The target was ribosome-binding factor A from Weeksellaceae.

Target sequence: MEEILYELILEKLDEIKEIKFSDLDFGQLMVEVPPIGYPAILVSIDYPTTNNISRLLQEVRATIKLTIVTKAITETNSLAPKEIRSQGLEFLRLRQKVYKKLQGFGNEEFYPFERKSMRNETLRQGLKTTVIQFETSFHDDSSNS

Starting minibinder sequence: SNEEDYKELMETLPKIFKEFIAWLRKTPENPDIAKKWFEKNVRLLFKHFPQFKNLLDEAIKALIKAGEEIVSQ

Predicted starting complex, target first:
């Protein structure tokens, strides 16, 4: 189920043409020159809760963190010309596309994705970073638990 | 015992049904996917209760119809 969930997320993200790079998050942004293409999405999946719904069946809740990374290409301040400021704000449009692509999406395995948060991270010099958190769930055969 | 297994089945099936109803209300634009999700999860549940396999197809059909009627009101 875990590998299937990651592959499903990649498939959905591939539908967003602006995204040049997607990968699991294993700390690429902590390296001085991150080995990624931009705009990028880094994916982290955690399973904070499991609940028995019967003796042998569990509900597994998955938390999906998408870290959207863009280069800070142009100025966004109030002194910038309107056209330049609009270009600099393209990251806001991108993160909305990511939200719309995943919000409410489900299939026969995974319950519909629900956004739980969206926040800016502290910028690295020249990068704009947004973290979107979704929740989904699936039922798992827990015959050993 | 079949009595204990039937009780567990009857306690669990409504939980899956409640999630199905919530799906149909929350994201109504693709009801066919919600039905496939429901059917798959009910089949997963009945995998552990093969002695009640004869009830499976009727339960799925009836509950899908019930769910559609509930959300259309």
């Amino acid at each position: 189920m875990e590998e299937i969930l990651y592959e499903l997320i990649l498939e959905k993200l591939d539908e967003i043409k602006e995204i040049k790079f997607s990968d699991l998050d294993f700390g690429q942004l902590m390296v001085e020159v991150p080995p990624i293409g931009y705009p990028a999405i880094l994916v982290s999946i955690d399973y904070p809760t499991t609940n028995n719904i019967s003796r042998l069946l569990q509900e597994v809740r998955a938390t999906i963190k998408l870290t959207i990374v863009t280069k800070a290409i142009t100025e966004t301040n109030s002194l910038a010309p309107k056209e330049i400021r609009s270009q600099g704000l393209e990251f806001l449009r991108l993160r909305q596309k990511v939200y719309k692509k995943l919000q409410g999406f489900g299939n026969e395995e995974f319950y519909p994705f629900e956004r739980k948060s969206m926040r800016n991270e502290t910028l690295r010099q020249g990068l704009k970073t947004t973290v979107i958190q979704f929740e989904t769930s699936f039922h798992d055969d827990s015959s050993n638990s | 015992s079949n009595e204990e297994d039937y009780k567990e089945l009857m306690e669990t099936l409504p939980k899956i049904f409640k999630e199905f109803i919530a799906w149909l209300r929350k994201t109504p634009e693709n009801p066919d996917i919600a039905k496939k999700w429901f059917e798959k999860n009910v089949r997963l549940l009945f995998k552990h209760f093969p002695q009640f396999k004869n009830l499976l197809d009727e339960a799925i059909k009836a509950l899908i119809k019930a769910g559609e009627e509930i959300v259309s009101q």

All structures and binding outcomes below were computed, and none was measured.

## Step 1: K26F

Binder Lys26, in helix 1, formed a salt bridge with target Glu114. With K26F, predicted affinity increased relative to the starting design, and the replacement was kept. Phe26 made no stable target contact, but binder Lys15 and Thr27 gained packing against target Ile53 and Pro112, respectively. The benefit may therefore have been indirect.

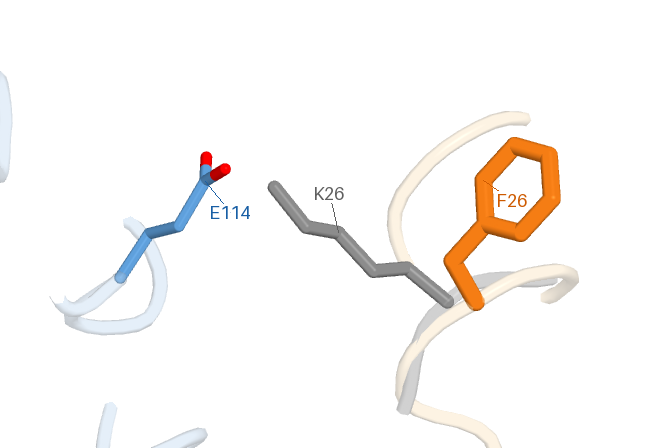
K26F beside target Glu114, with the old side chain in gray, the new one in orange and target residues in blue. Throughout, dashed lines are the polar contacts of just the one model drawn; the text goes by what most predictions agree on, which may be fewer bonds.

## Step 2: T12W/I33N

Binder Thr12, in helix 1, touched target Ile53 and Ser54 and hydrogen-bonded to the Ile53 backbone; binder Ile33, in helix 2, touched target Asn107. As a result of T12W/I33N, predicted affinity fell sharply, and the pair was discarded. Trp12 lay against target Asn51 and Ile53 without the hydrogen bond, while Asn33 added a bond to the target Gly106 backbone. Binder Asp5 and Glu8 each lost an interaction with target Arg55, suggesting that the bulky indole displaced the start of helix 1.

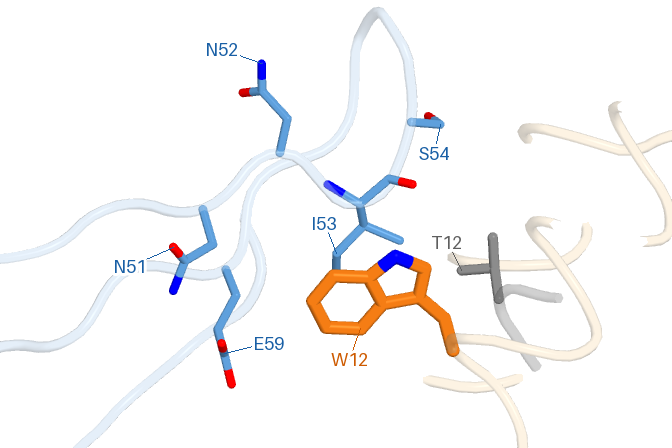
T12W near target Asn51, Ile53 and Ser54.

## Step 3: I16M/H48L

Binder Ile16, in helix 1, grazed target Ile53 and His139; binder His48, in helix 2, touched target Leu56 and hydrogen-bonded to Asp141. The prediction was that I16M/H48L would make binding much weaker, and neither was kept. Met16 made only marginal contacts. Leu48 still touched Leu56, but its nonpolar side chain could not bond to Asp141, a plausible cost that was not separated from that of Met16.

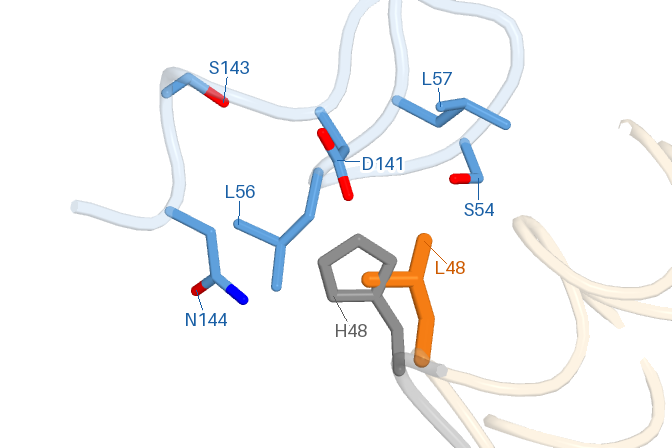
H48L near target Leu56 and Asp141.

## Step 4: W23L

Binder Trp23, in helix 1, rested against target Gly106, Tyr111 and Pro112, with a backbone hydrogen bond to Tyr111. The W23L variant was predicted to bind far less strongly and was dropped. The binder could not be placed reliably, so lost packing from the broad indole ring was only a tentative explanation.

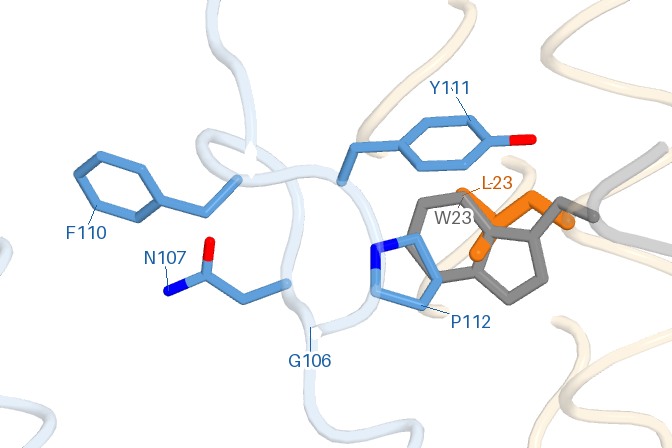
W23L near target Gly106, Tyr111 and Pro112.

## Step 5: W37H/F49L

Binder Trp37, in helix 2, contacted target Glu108, Tyr111 and His139, while Phe49, in a binder loop, brushed target Arg55. The W37H/F49L change greatly decreased the binder's computed affinity and was rejected. The modelled complex was too uncertain to assign contacts. Both side chains became smaller, and either could have contributed.

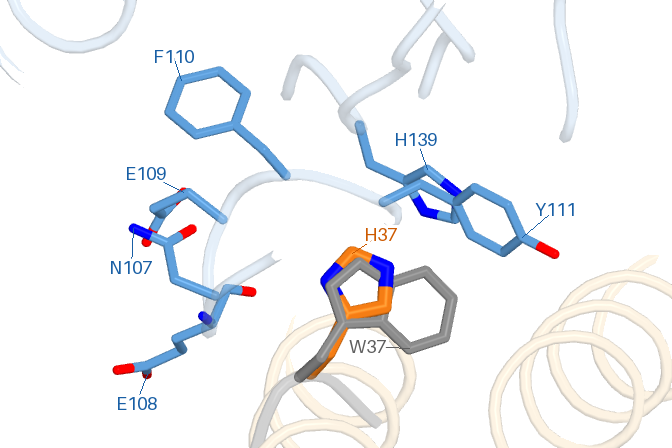
W37H near target Glu108, Tyr111 and His139.

## Step 6: T12G/E19Q

Binder Thr12 bonded to the target Ile53 backbone, and binder Glu19, also in helix 1, touched target Tyr111 close to the like-charged Glu59. Predicted affinity after T12G/E19Q improved, and both replacements were carried forward. Gly12 scarcely reached Ile53, whereas Gln19 retained the Tyr111 contacts and hydrogen-bonded to target Glu59 and His139. The neutral amide probably turned a repulsion into a favorable pairing, although its effect was not isolated.

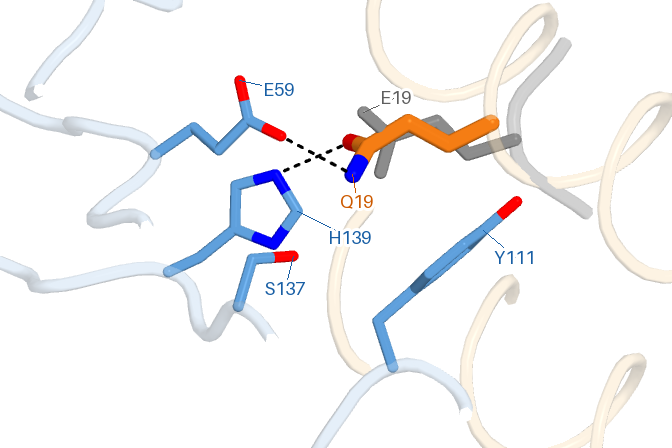
E19Q near target Glu59, Tyr111 and His139.

## Step 7: Q19S/L44F

Binder Gln19 linked target Glu59, Tyr111 and His139, and binder Leu44, in helix 2, touched target Leu57. With Q19S/L44F, predicted affinity decreased relative to the best design so far, which was retained. Phe44 still touched Leu57, but Ser19 kept only the backbone bond to Tyr111. Serine was probably too short to reach the other polar partners.

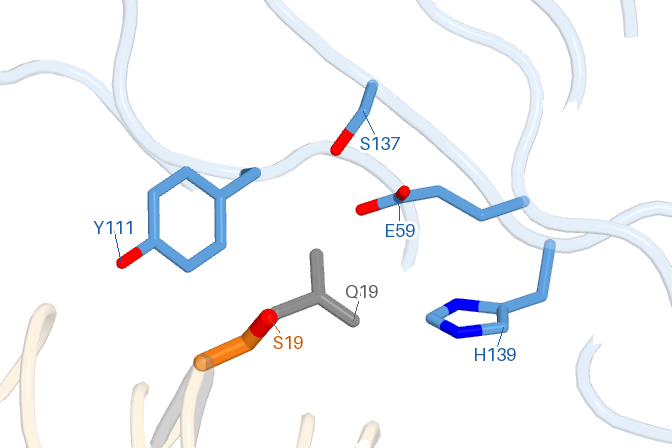
Q19S near target Glu59, Tyr111 and His139.

## Step 8: K36V

Binder Lys36, in helix 2, lay against target Glu108. Following K36V, predicted affinity roughly held, and lysine stayed. The shorter valine hardly reached Glu108, while binder Phe26 gained contacts with target Gly104, Pro112 and Glu114. Either the lysine contact mattered little or the new packing offset its loss.

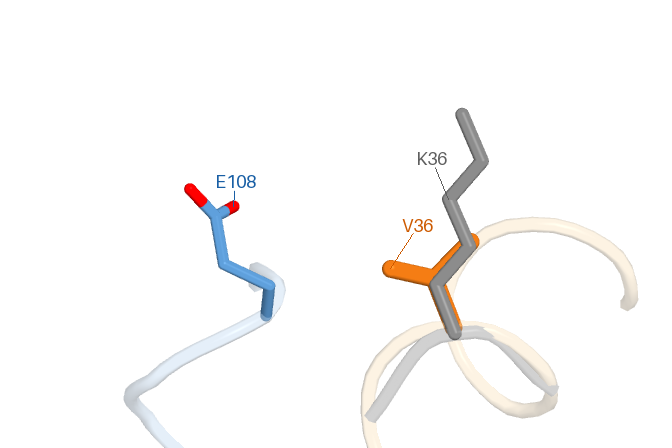
K36V beside target Glu108.

## Step 9: W23Y/K40R

Binder Trp23 covered target Gly106, Tyr111 and Pro112; binder Lys40, in helix 2, touched target Glu108 and formed a salt bridge with Glu109. On this prediction, W23Y/K40R would weaken binding, and the pair was not adopted. Arg40 reproduced the lysine's contacts. Tyr23 kept the packing partners and bonded to the target Asn107 backbone, but binder positions 19 and 23 both lost their backbone bonds to Tyr111, which may explain the decline.

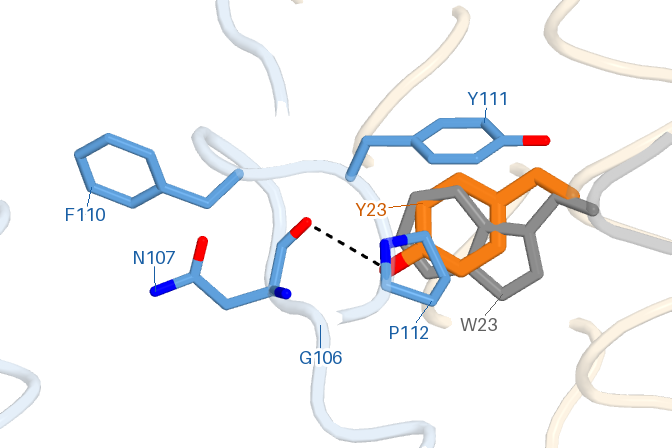
W23Y near target Gly106, Asn107, Tyr111 and Pro112.

## Step 10: Q19Y

Binder Gln19 hydrogen-bonded to target Glu59 and His139. The Q19Y variant was expected to bind less strongly and was set aside. Tyr19 preserved the bonds to target Glu59 and Tyr111 but not to His139. Its rigid ring seemed less able than a flexible amide to satisfy several partners at once.

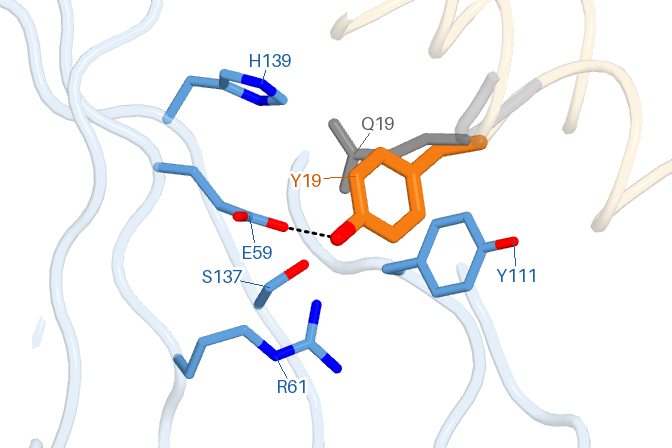
Q19Y near target Glu59, Tyr111 and His139.

## Step 11: Q19I/F49I

Binder Gln19 bonded to target Glu59, Tyr111 and His139, and binder Phe49 by now rested on target Ser54. The Q19I/F49I change markedly decreased modelled affinity and was discarded. Ile19 touched Glu59 and Tyr111 without hydrogen bonds, and Ile49 made no lasting contact. Placing hydrocarbon against a carboxylate was probably costly, as was losing the salt bridge from binder Asp5 to target Arg55.

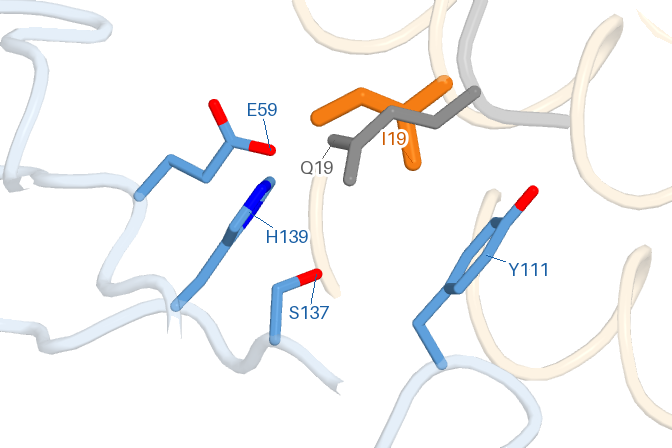
Q19I near target Glu59, Tyr111 and His139.

## Step 12: A22W/W37S

Binder Ala22, in helix 1, grazed target Tyr111, while binder Trp37 contacted target Glu108, Tyr111 and His139. Predicted affinity after A22W/W37S was essentially unchanged, and neither was kept. Ser37 made only faint contacts, but Trp22 reached target Pro112 and binder Asn41 gained a hydrogen bond to Tyr111. These additions may have compensated for the missing ring.

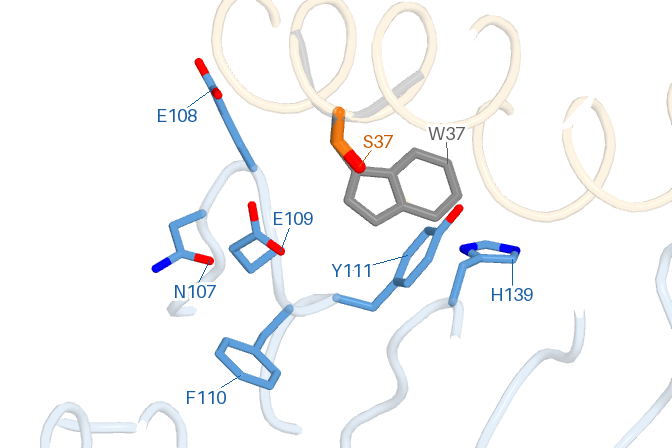
W37S near target Asn107, Glu108 and Tyr111.

## Step 13: L44E/F49L

Binder Leu44 and Phe49 touched target Leu57 and Ser54, respectively. With L44E/F49L, computed affinity fell below that of the best design so far, and the pair was rejected. Glu44 left Leu57 and lay against target Asp141, while Leu49 had no stable partner. Repulsion between the carboxylates and lost packing could both have contributed.

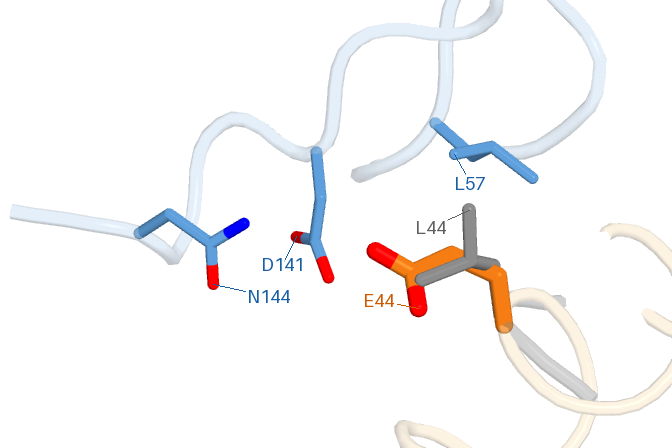
L44E near target Leu57 and Asp141.

## Step 14: W23I

Binder Trp23 still sat on target Gly106, Tyr111 and Pro112. After W23I, predicted affinity held about level, and tryptophan remained. Ile23 touched Tyr111 and Pro112, and binder Phe26 gained target Gly104, Pro112 and Phe113, perhaps making up for the smaller side chain. The contacts did not explain the contrast with W23L, which was tested on an earlier design.

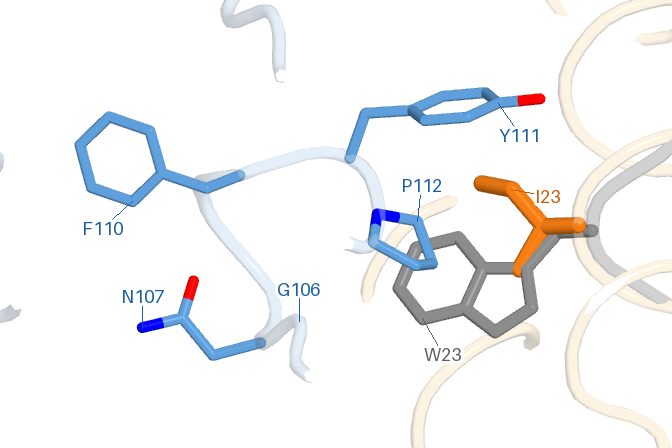
W23I near target Gly106, Tyr111 and Pro112.

## Step 15: I33V/F49Y

Binder Ile33 contacted target Asn107, and binder Phe49 contacted target Ser54. As modelled, I33V/F49Y would make little difference to binding, and it was not carried forward. Val33 kept its partner, while Tyr49 only skimmed target Ser54 and Arg55. Binder Asp5 and Glu8 lost their salt bridges to Arg55, suggesting that these were dispensable here.

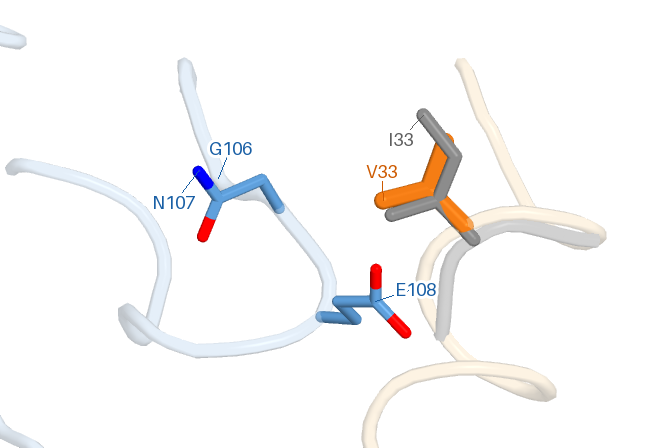
I33V near target Gly106, Asn107 and Glu108.

## Step 16: A22G/K40R

Binder Ala22 lightly touched target Tyr111, and binder Lys40 engaged target Glu108 and Glu109. The A22G/K40R variant was predicted to bind more strongly, and both replacements were kept. Contacts at both positions stayed the same and did not explain the gain. Arginine's broad charged group may suit this acidic loop, but K40R was also in the unfavorable pair of step 9 and was never tested alone.

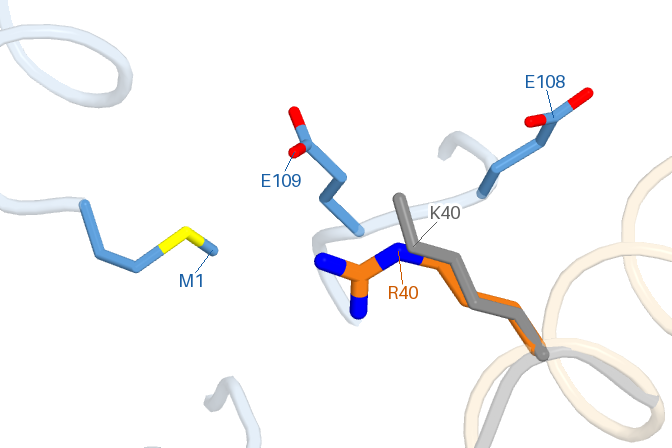
K40R near target Glu108 and Glu109.

## Step 17: E3K/I33T

Binder Glu3, in helix 1, had no persistent target contact, and binder Ile33 touched target Asn107. The E3K/I33T change did not appreciably alter predicted affinity and was not adopted. Lys3 likewise found no partner, and Thr33 kept the Asn107 contact, which apparently tolerated several beta-branched side chains.

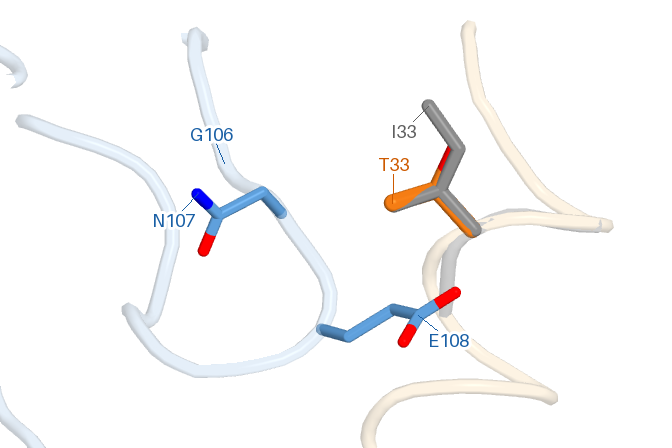
I33T near target Gly106, Asn107 and Glu108.

## Final design and target preferences

The best design came from step 16 and carried T12G/E19Q/A22G/K26F/K40R. It was predicted to bind far better than the starting design, with a confidently modelled interface.

Final sequence: SNEEDYKELMEGLPKIFKQFIGWLRFTPENPDIAKKWFERNVRLLFKHFPQFKNLLDEAIKALIKAGEEIVSQ

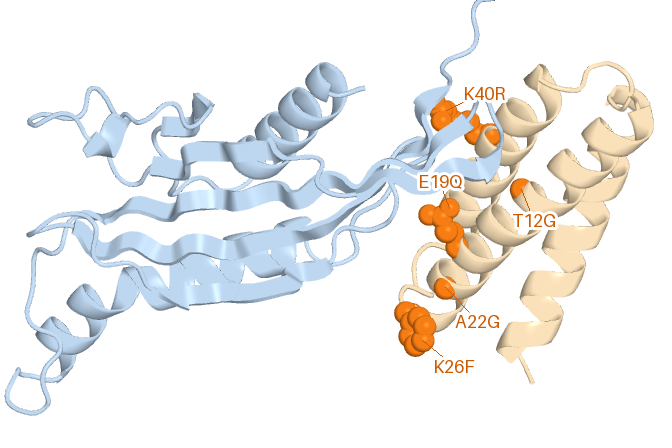
The final complex, with the target in pale blue, the binder in pale orange and side chains that differ from the start as orange spheres.

The predictions favored glutamine at binder position 19, where it finally hydrogen-bonded to target Glu59, Ser137 and His139 and rested on Tyr111. Designs with acidic, shorter, aromatic or aliphatic residues there fared worse, although only tyrosine was tested alone.

Against the target loop from Gly106 to Pro112, the favored binder placed tryptophans at 23 and 37 and a positive charge at 40, beside target Glu108 and Glu109. Smaller residues at 23 or 37 were tolerated only in variants that gained contacts nearby. Further along the binder, the predictions favored Leu44 against target Leu57, a hydrogen-bonding His48 facing target Asp141, and an aromatic ring at 49. They argued against an acid at 44, aliphatic residues at 48 or 49 and bulk at 12, all on evidence from paired replacements.

Binder positions 3, 33 and 36 appeared more permissive. Phe26 improved predicted binding without a stable contact of its own, so positions bordering the interface also merit attention.